Interviewer: The target is translation initiation factor IF-3 from the Parcubacteria group, possibly a single domain of it: MQKHFEKRLHLNNQIRASQIQVIDFDGKQLGILPTHEALRLANERALDLVEVSPTAQPPIAKIMDYGKYMYQKEKREREGRPGKSPAQEIKTVKIGFKTGAHDLLVRAEQAARFLQKGHRVKLELALRGREKSMADLGRTKLESFVKMISEPFILEEQAKRSPSGFNLLIKPENKK

The starting design is a 77-residue minibinder: DEEEKEIAKDFLEIARDLIKILKIIAKRNPRYKEKVRKLLKQLKKDLKKFAKKYGVNSEDAKEVKKQMEKFLKILNQ

Here is the predicted structure of the unmutated complex.
Amino acid sequence: MQKHFEKRLHLNNQIRASQIQVIDFDGKQLGILPTHEALRLANERALDLVEVSPTAQPPIAKIMDYGKYMYQKEKREREGRPGKSPAQEIKTVKIGFKTGAHDLLVRAEQAARFLQKGHRVKLELALRGREKSMADLGRTKLESFVKMISEPFILEEQAKRSPSGFNLLIKPENKK
Amino acid sequence: DEEEKEIAKDFLEIARDLIKILKIIAKRNPRYKEKVRKLLKQLKKDLKKFAKKYGVNSEDAKEVKKQMEKFLKILNQ
């Protein structure tokens, strides 16, 4: 039945086209780019390159957080049932191994805003390719990043290894 | 060999960025001073381990080590 074949989008290395139309994470159209260049841009942003329209010519891909996209899509498809309560929705903030200090400040402010609104926040550091050989440095970077967050928080889960790098979980500190 | 050269370059680039990050943290929140010191010592340990493993003894590695030592001196004041 159609339900067994989920509408899975091709991402990152699964994209076969040599050129694709690229939409940036903020909705800005970047035009037609070679796929390897689009992958580089997605990696710099610590996001995924997701082929959202494979039937377009060239195919259309968007730089986005695929896990968040799938979670939100599944929530919508369960119509009539709210997802878990809003307090159980976890907001994700991703950083990359090569994300610079300025961009990290932007991401830390984003995390602070999520905490201000009462959300739990999952902080992820992506390790790609040869970066995986420097896992200790990646862990240190994620642990340093969390200390850039200006909003008070409680460390709910310490940094732990995941298939794509490291993540940790924080929650608001008794804030309304 | 060429792979090791790229790994060393990436390591040093990230180490420099981490020093900048740790300075920002210490400036913004003095309560993190001790945690910043611990993280910087961990970074110094990681650089030493990495340099030994990959044979990195360039002027860039010495410069990064100097930056860490200067920052540690400031933190210890």

How does it sit?

Designer: The structures, and every verdict on binding, are computed rather than measured. The binder's first helix lays I7, F11, I14, L18, I21, I24 and I25 along a largely hydrophobic target surface that includes F97, L104, M134, L137 and M148. Binder E6 and D10 form salt bridges with target R130, and D10 also pairs with K98. The following loop and second helix touch target K147, S144 and D136. Throughout, numbers above 77 belong to the target and the rest to the binder.

Interviewer: Does the substitution D17E give the target a stronger partner?

Designer: Yes, a stronger one is predicted, and this candidate becomes the current lead. Binder D17, in the first helix, only grazes target G100, while glutamate also brushes A101. Its extra reach may help, though such light contacts explain little.

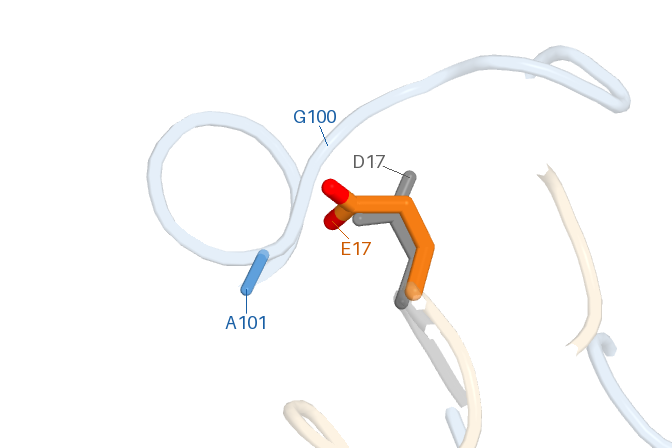
D17E beside target G100 and A101, with the old side chain gray, the new one orange and target residues blue. Here and below, any dashes link polar atoms that lie close in one sampled model; the text goes by what most predictions agree on, which may be fewer bonds.

Interviewer: Would I25V be worth keeping?

Designer: Yes, predicted binding improves, so it is carried forward. Valine gives up target S144 but keeps K147 and M148, while binder I21 gains S144 and I24 gains M148. The smaller side chain may let its neighbours settle closer.

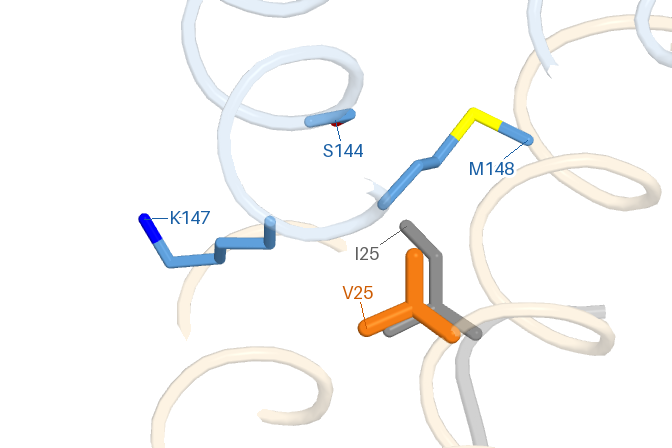
I25V with target S144, K147 and M148.

Interviewer: Any binding penalty from E17R?

Designer: Yes, a large predicted penalty, so glutamate stays. In the current lead, E17 hydrogen-bonds to the backbone of target A101. Arginine bonds to the K98 backbone instead, and binder I21, I24 and V25 all lose some packing, suggesting that the longer, positive side chain unsettles the helix.

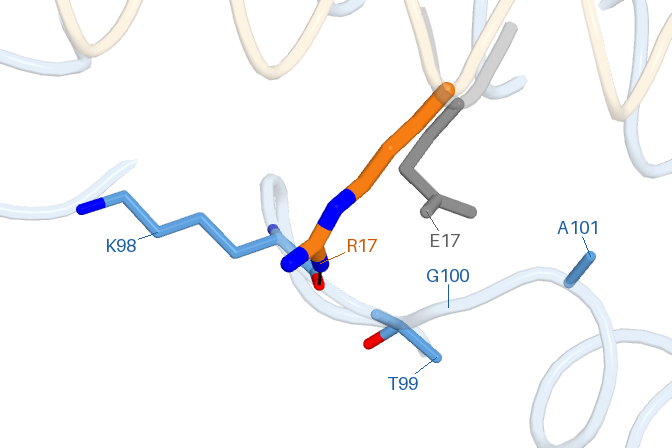
E17R with target K98, T99, G100 and A101.

Interviewer: With K20Y and N29W together, does the binder attach better?

Designer: No, it is predicted to attach far less well, and both are dropped. Binder K20 only skims target A101, while N29, in the loop, hydrogen-bonds to the K147 backbone. The candidate cannot be placed reliably on the target. Losing that bond could matter, but neither substitution can be singled out.

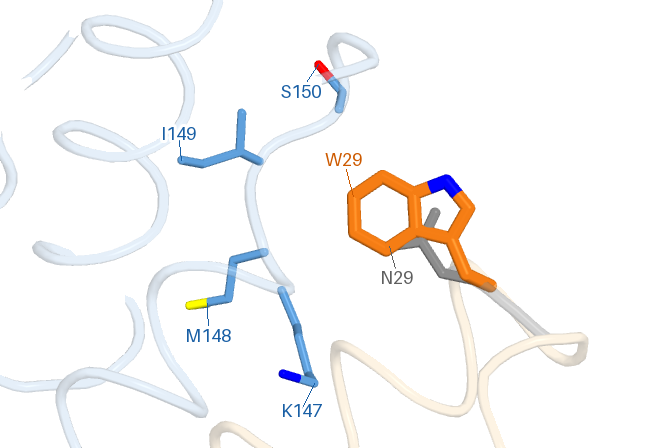
N29W laid onto the earlier design's pose, with target K147, M148, I149 and S150.

Interviewer: Is a candidate with D10N and L43Y a stronger binder or a weaker one?

Designer: A far weaker one in the prediction, so neither is kept. Binder D10 forms a salt bridge with target K98, and L43, in the second helix, lightly touches L137. Removing the charge or adding a bulky ring could each hurt, but there is no dependable pose to interpret.

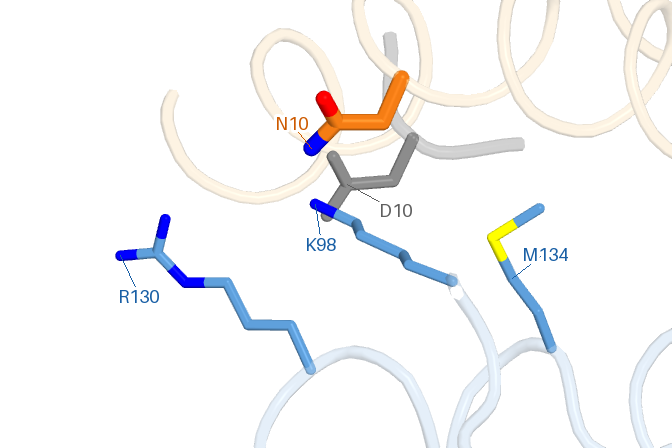
D10N with target K98, R130 and M134.

Interviewer: How does D10E affect recognition of the target?

Designer: Predicted recognition is essentially the same, and aspartate stays. Glutamate keeps the salt bridge to target K98 and adds R130, but no longer packs against K98, and binder F50 leaves M134. Either acid seems to suit this basic patch.

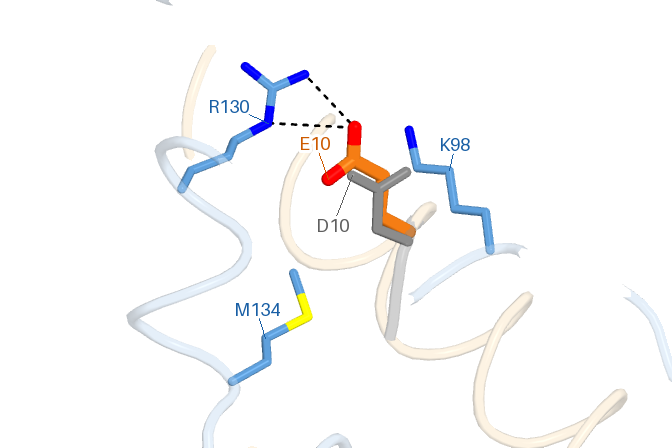
D10E with target K98, R130 and M134.

Interviewer: Does Y32L make a stronger partner than the current lead?

Designer: No, a much weaker one is predicted, and it is set aside. The loop tyrosine rests against target K147, which leucine hardly reaches. Binder K35 ends up near that same positive lysine, and I24 loses M148. New contacts from binder D46 to target D136 and T140 apparently cannot make up for the loosened loop.

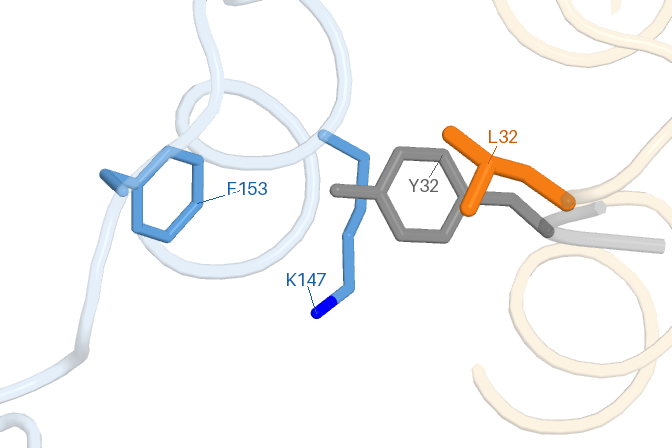
Y32L with target K147 and F153.

Interviewer: Would N29Q be worth adopting?

Designer: No, modelled binding declines sharply. Asparagine hydrogen-bonds to the backbone of target K147, whereas the glutamine candidate has no trustworthy placement. Both carry an amide, so I infer that this loop position depends on asparagine's length or geometry.

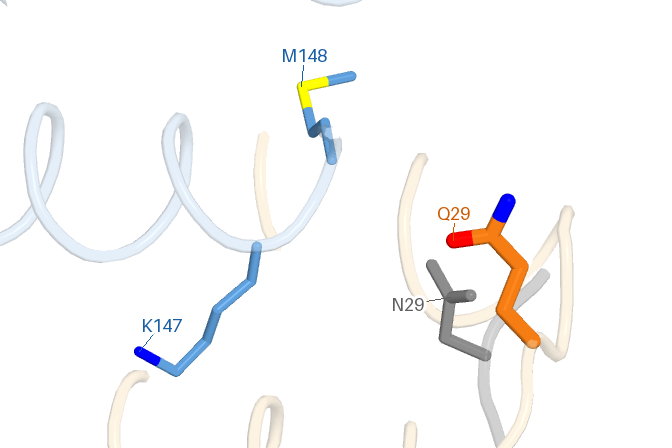
N29Q laid onto the earlier design's pose, with target K147 and M148.

Interviewer: Does I14M carry a binding penalty?

Designer: None is predicted, and no bonus either, so the current lead stands. Isoleucine lies against target F97, K98 and L137, and flexible methionine trades K98 for K141. Binder I21 also gains K141 while L18 loses L137, so the exchanges may cancel.

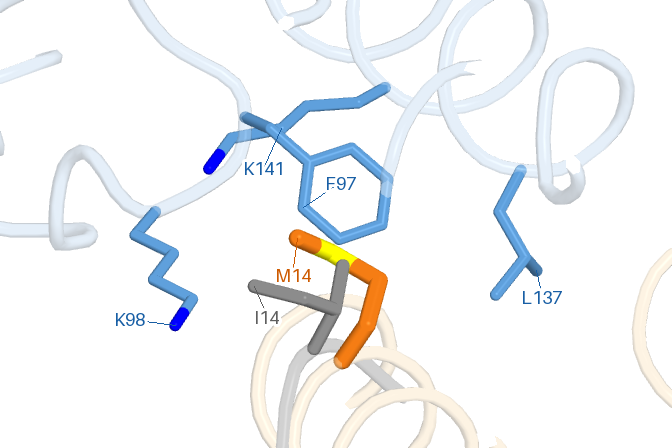
I14M with target F97, K98, L137 and K141.

Interviewer: After L18I, does the binder attach better?

Designer: Yes, it is expected to, and this becomes the current lead. Both side chains touch target L137, T140 and K141. Elsewhere, binder I21 gains K141, L22 gains S144 and D46 hydrogen-bonds to T140, although L39 loses K147. Branching nearer the backbone may improve the surrounding fit.

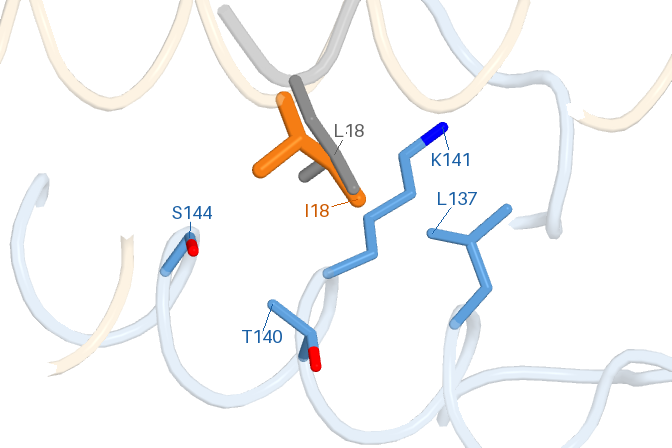
L18I with target L137, T140, K141 and S144.

Interviewer: Which describes the K35Y candidate, stronger or weaker?

Designer: Weaker, as computed, so lysine stays. At this second-helix position, tyrosine keeps the contact with target K147 and adds a hydrogen bond to S144. However, binder L22 loses S144, and L39 shifts from E143 and S144 to T140. The ring may displace more useful packing than it supplies.

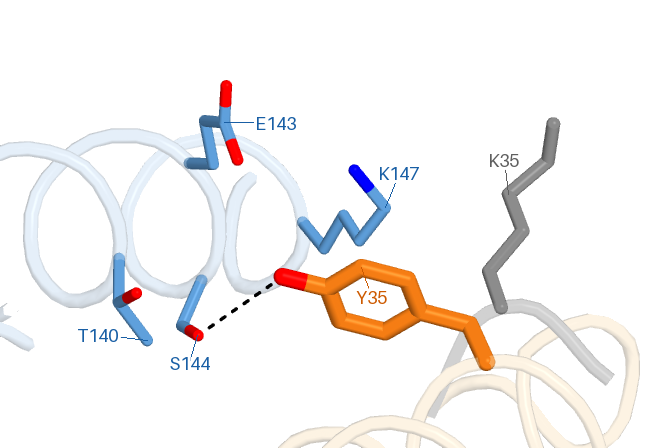
K35Y with target T140, E143, S144 and K147.

Interviewer: What does I21F do to recognition?

Designer: Predicted recognition suffers badly, and isoleucine stays. It sits among target A101, L104, K141, S144 and M148. Phenylalanine picks up L105 but loses K141 and S144, while binder I18, L22 and I24 also shed contacts. The ring is probably too bulky for this central spot.

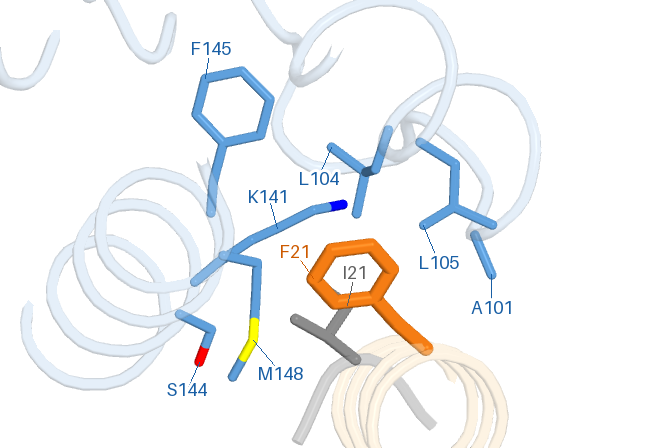
I21F with target A101, L104, L105, K141, S144, F145 and M148.

Interviewer: Does F11M give the target a stronger partner?

Designer: No, an equivalent one is predicted, and it is not adopted. Phenylalanine covers target M134 and L137, methionine only L137. Binder I14 and I18 lose L137, and L39 loses S144. The contacts don't explain why these losses cost so little.

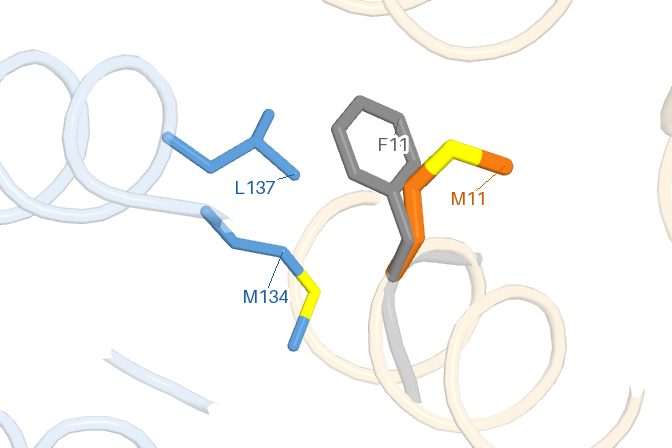
F11M with target M134 and L137.

Interviewer: Would I14Q and Y32K together be worth keeping?

Designer: Yes, computed binding improves, and both enter the current lead. Glutamine keeps target F97 and K98, gives up L137 and hydrogen-bonds to K141. In the loop, lysine replaces tyrosine's packing with hydrogen bonds to the backbone of target K147 and I149, where a helix ends and exposed carbonyls could welcome a positive group. Binder L39 regains K147, though K35 now sits near its like charge. Either substitution, or both, could account for the gain.

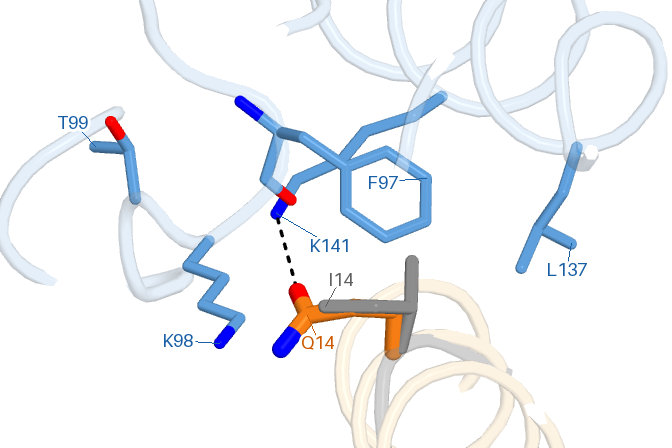
I14Q with target F97, K98, T99, L137 and K141.

Interviewer: Any penalty from E6L combined with K35E?

Designer: None is predicted, nor any bonus, so neither is kept. Leucine replaces the salt bridge to target R130 with packing, while E35 turns the like-charge pairing with K147 into a salt bridge. These might offset each other, or both might matter little.

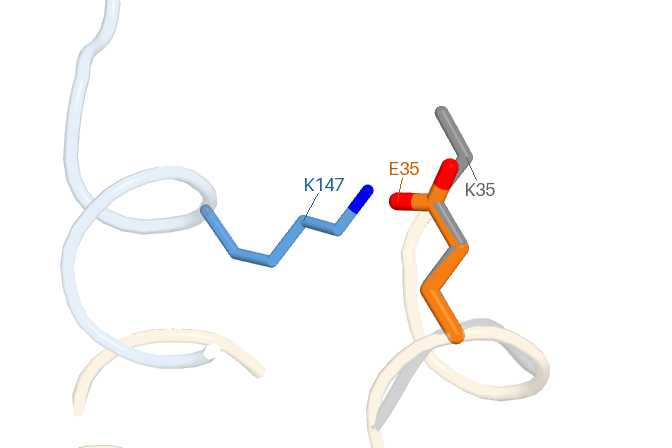
K35E with target K147.

Interviewer: And with E6L and K73E, does the binder attach better?

Designer: No, predicted attachment is about as before, and the current lead stands. Leucine again rests against target R130, while binder position 73, in the third helix, makes no lasting target contact as either residue. That suggests the E6 salt bridge is dispensable.

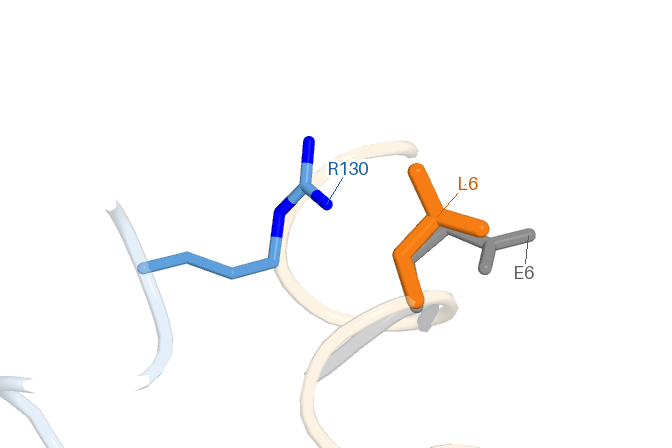
E6L with target R130.

Interviewer: Which design is best overall?

Designer: The one carrying I14Q, D17E, L18I, I25V and Y32K, which has a confidently modelled interface and is predicted to bind far better than the start: DEEEKEIAKDFLEQAREIIKILKIVAKRNPRKKEKVRKLLKQLKKDLKKFAKKYGVNSEDAKEVKKQMEKFLKILNQ

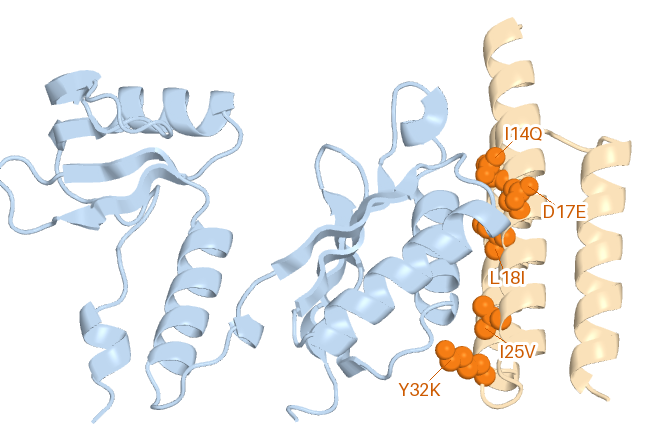
The whole final complex, with the target pale blue, the binder pale orange and side chains that differ from the start as orange spheres.

Interviewer: So what does this target want from a binder?

Designer: The predictions favor a helix with compact, branched hydrophobic side chains, binder I18, I21 and V25, against the target helix running through L137 to M148. Beside them, binder I7 and F11 cover target M134, with methionine tolerated at 11, and I24 meets L105.

Around that core, they favor polar groups with suitable reach: either acid at binder position 10 facing target K98 and R130, glutamate at 17 for the A101 backbone, and asparagine at 29 for the K147 backbone. Glutamine at 14 and lysine at 32 are favored as a pair.

They argue against an aromatic ring at 21 or 35, arginine at 17, a longer side chain at 29, and leucine at 32. An added hydrogen bond or salt bridge does not by itself promise better predicted binding, so check what happens to the neighbouring packing.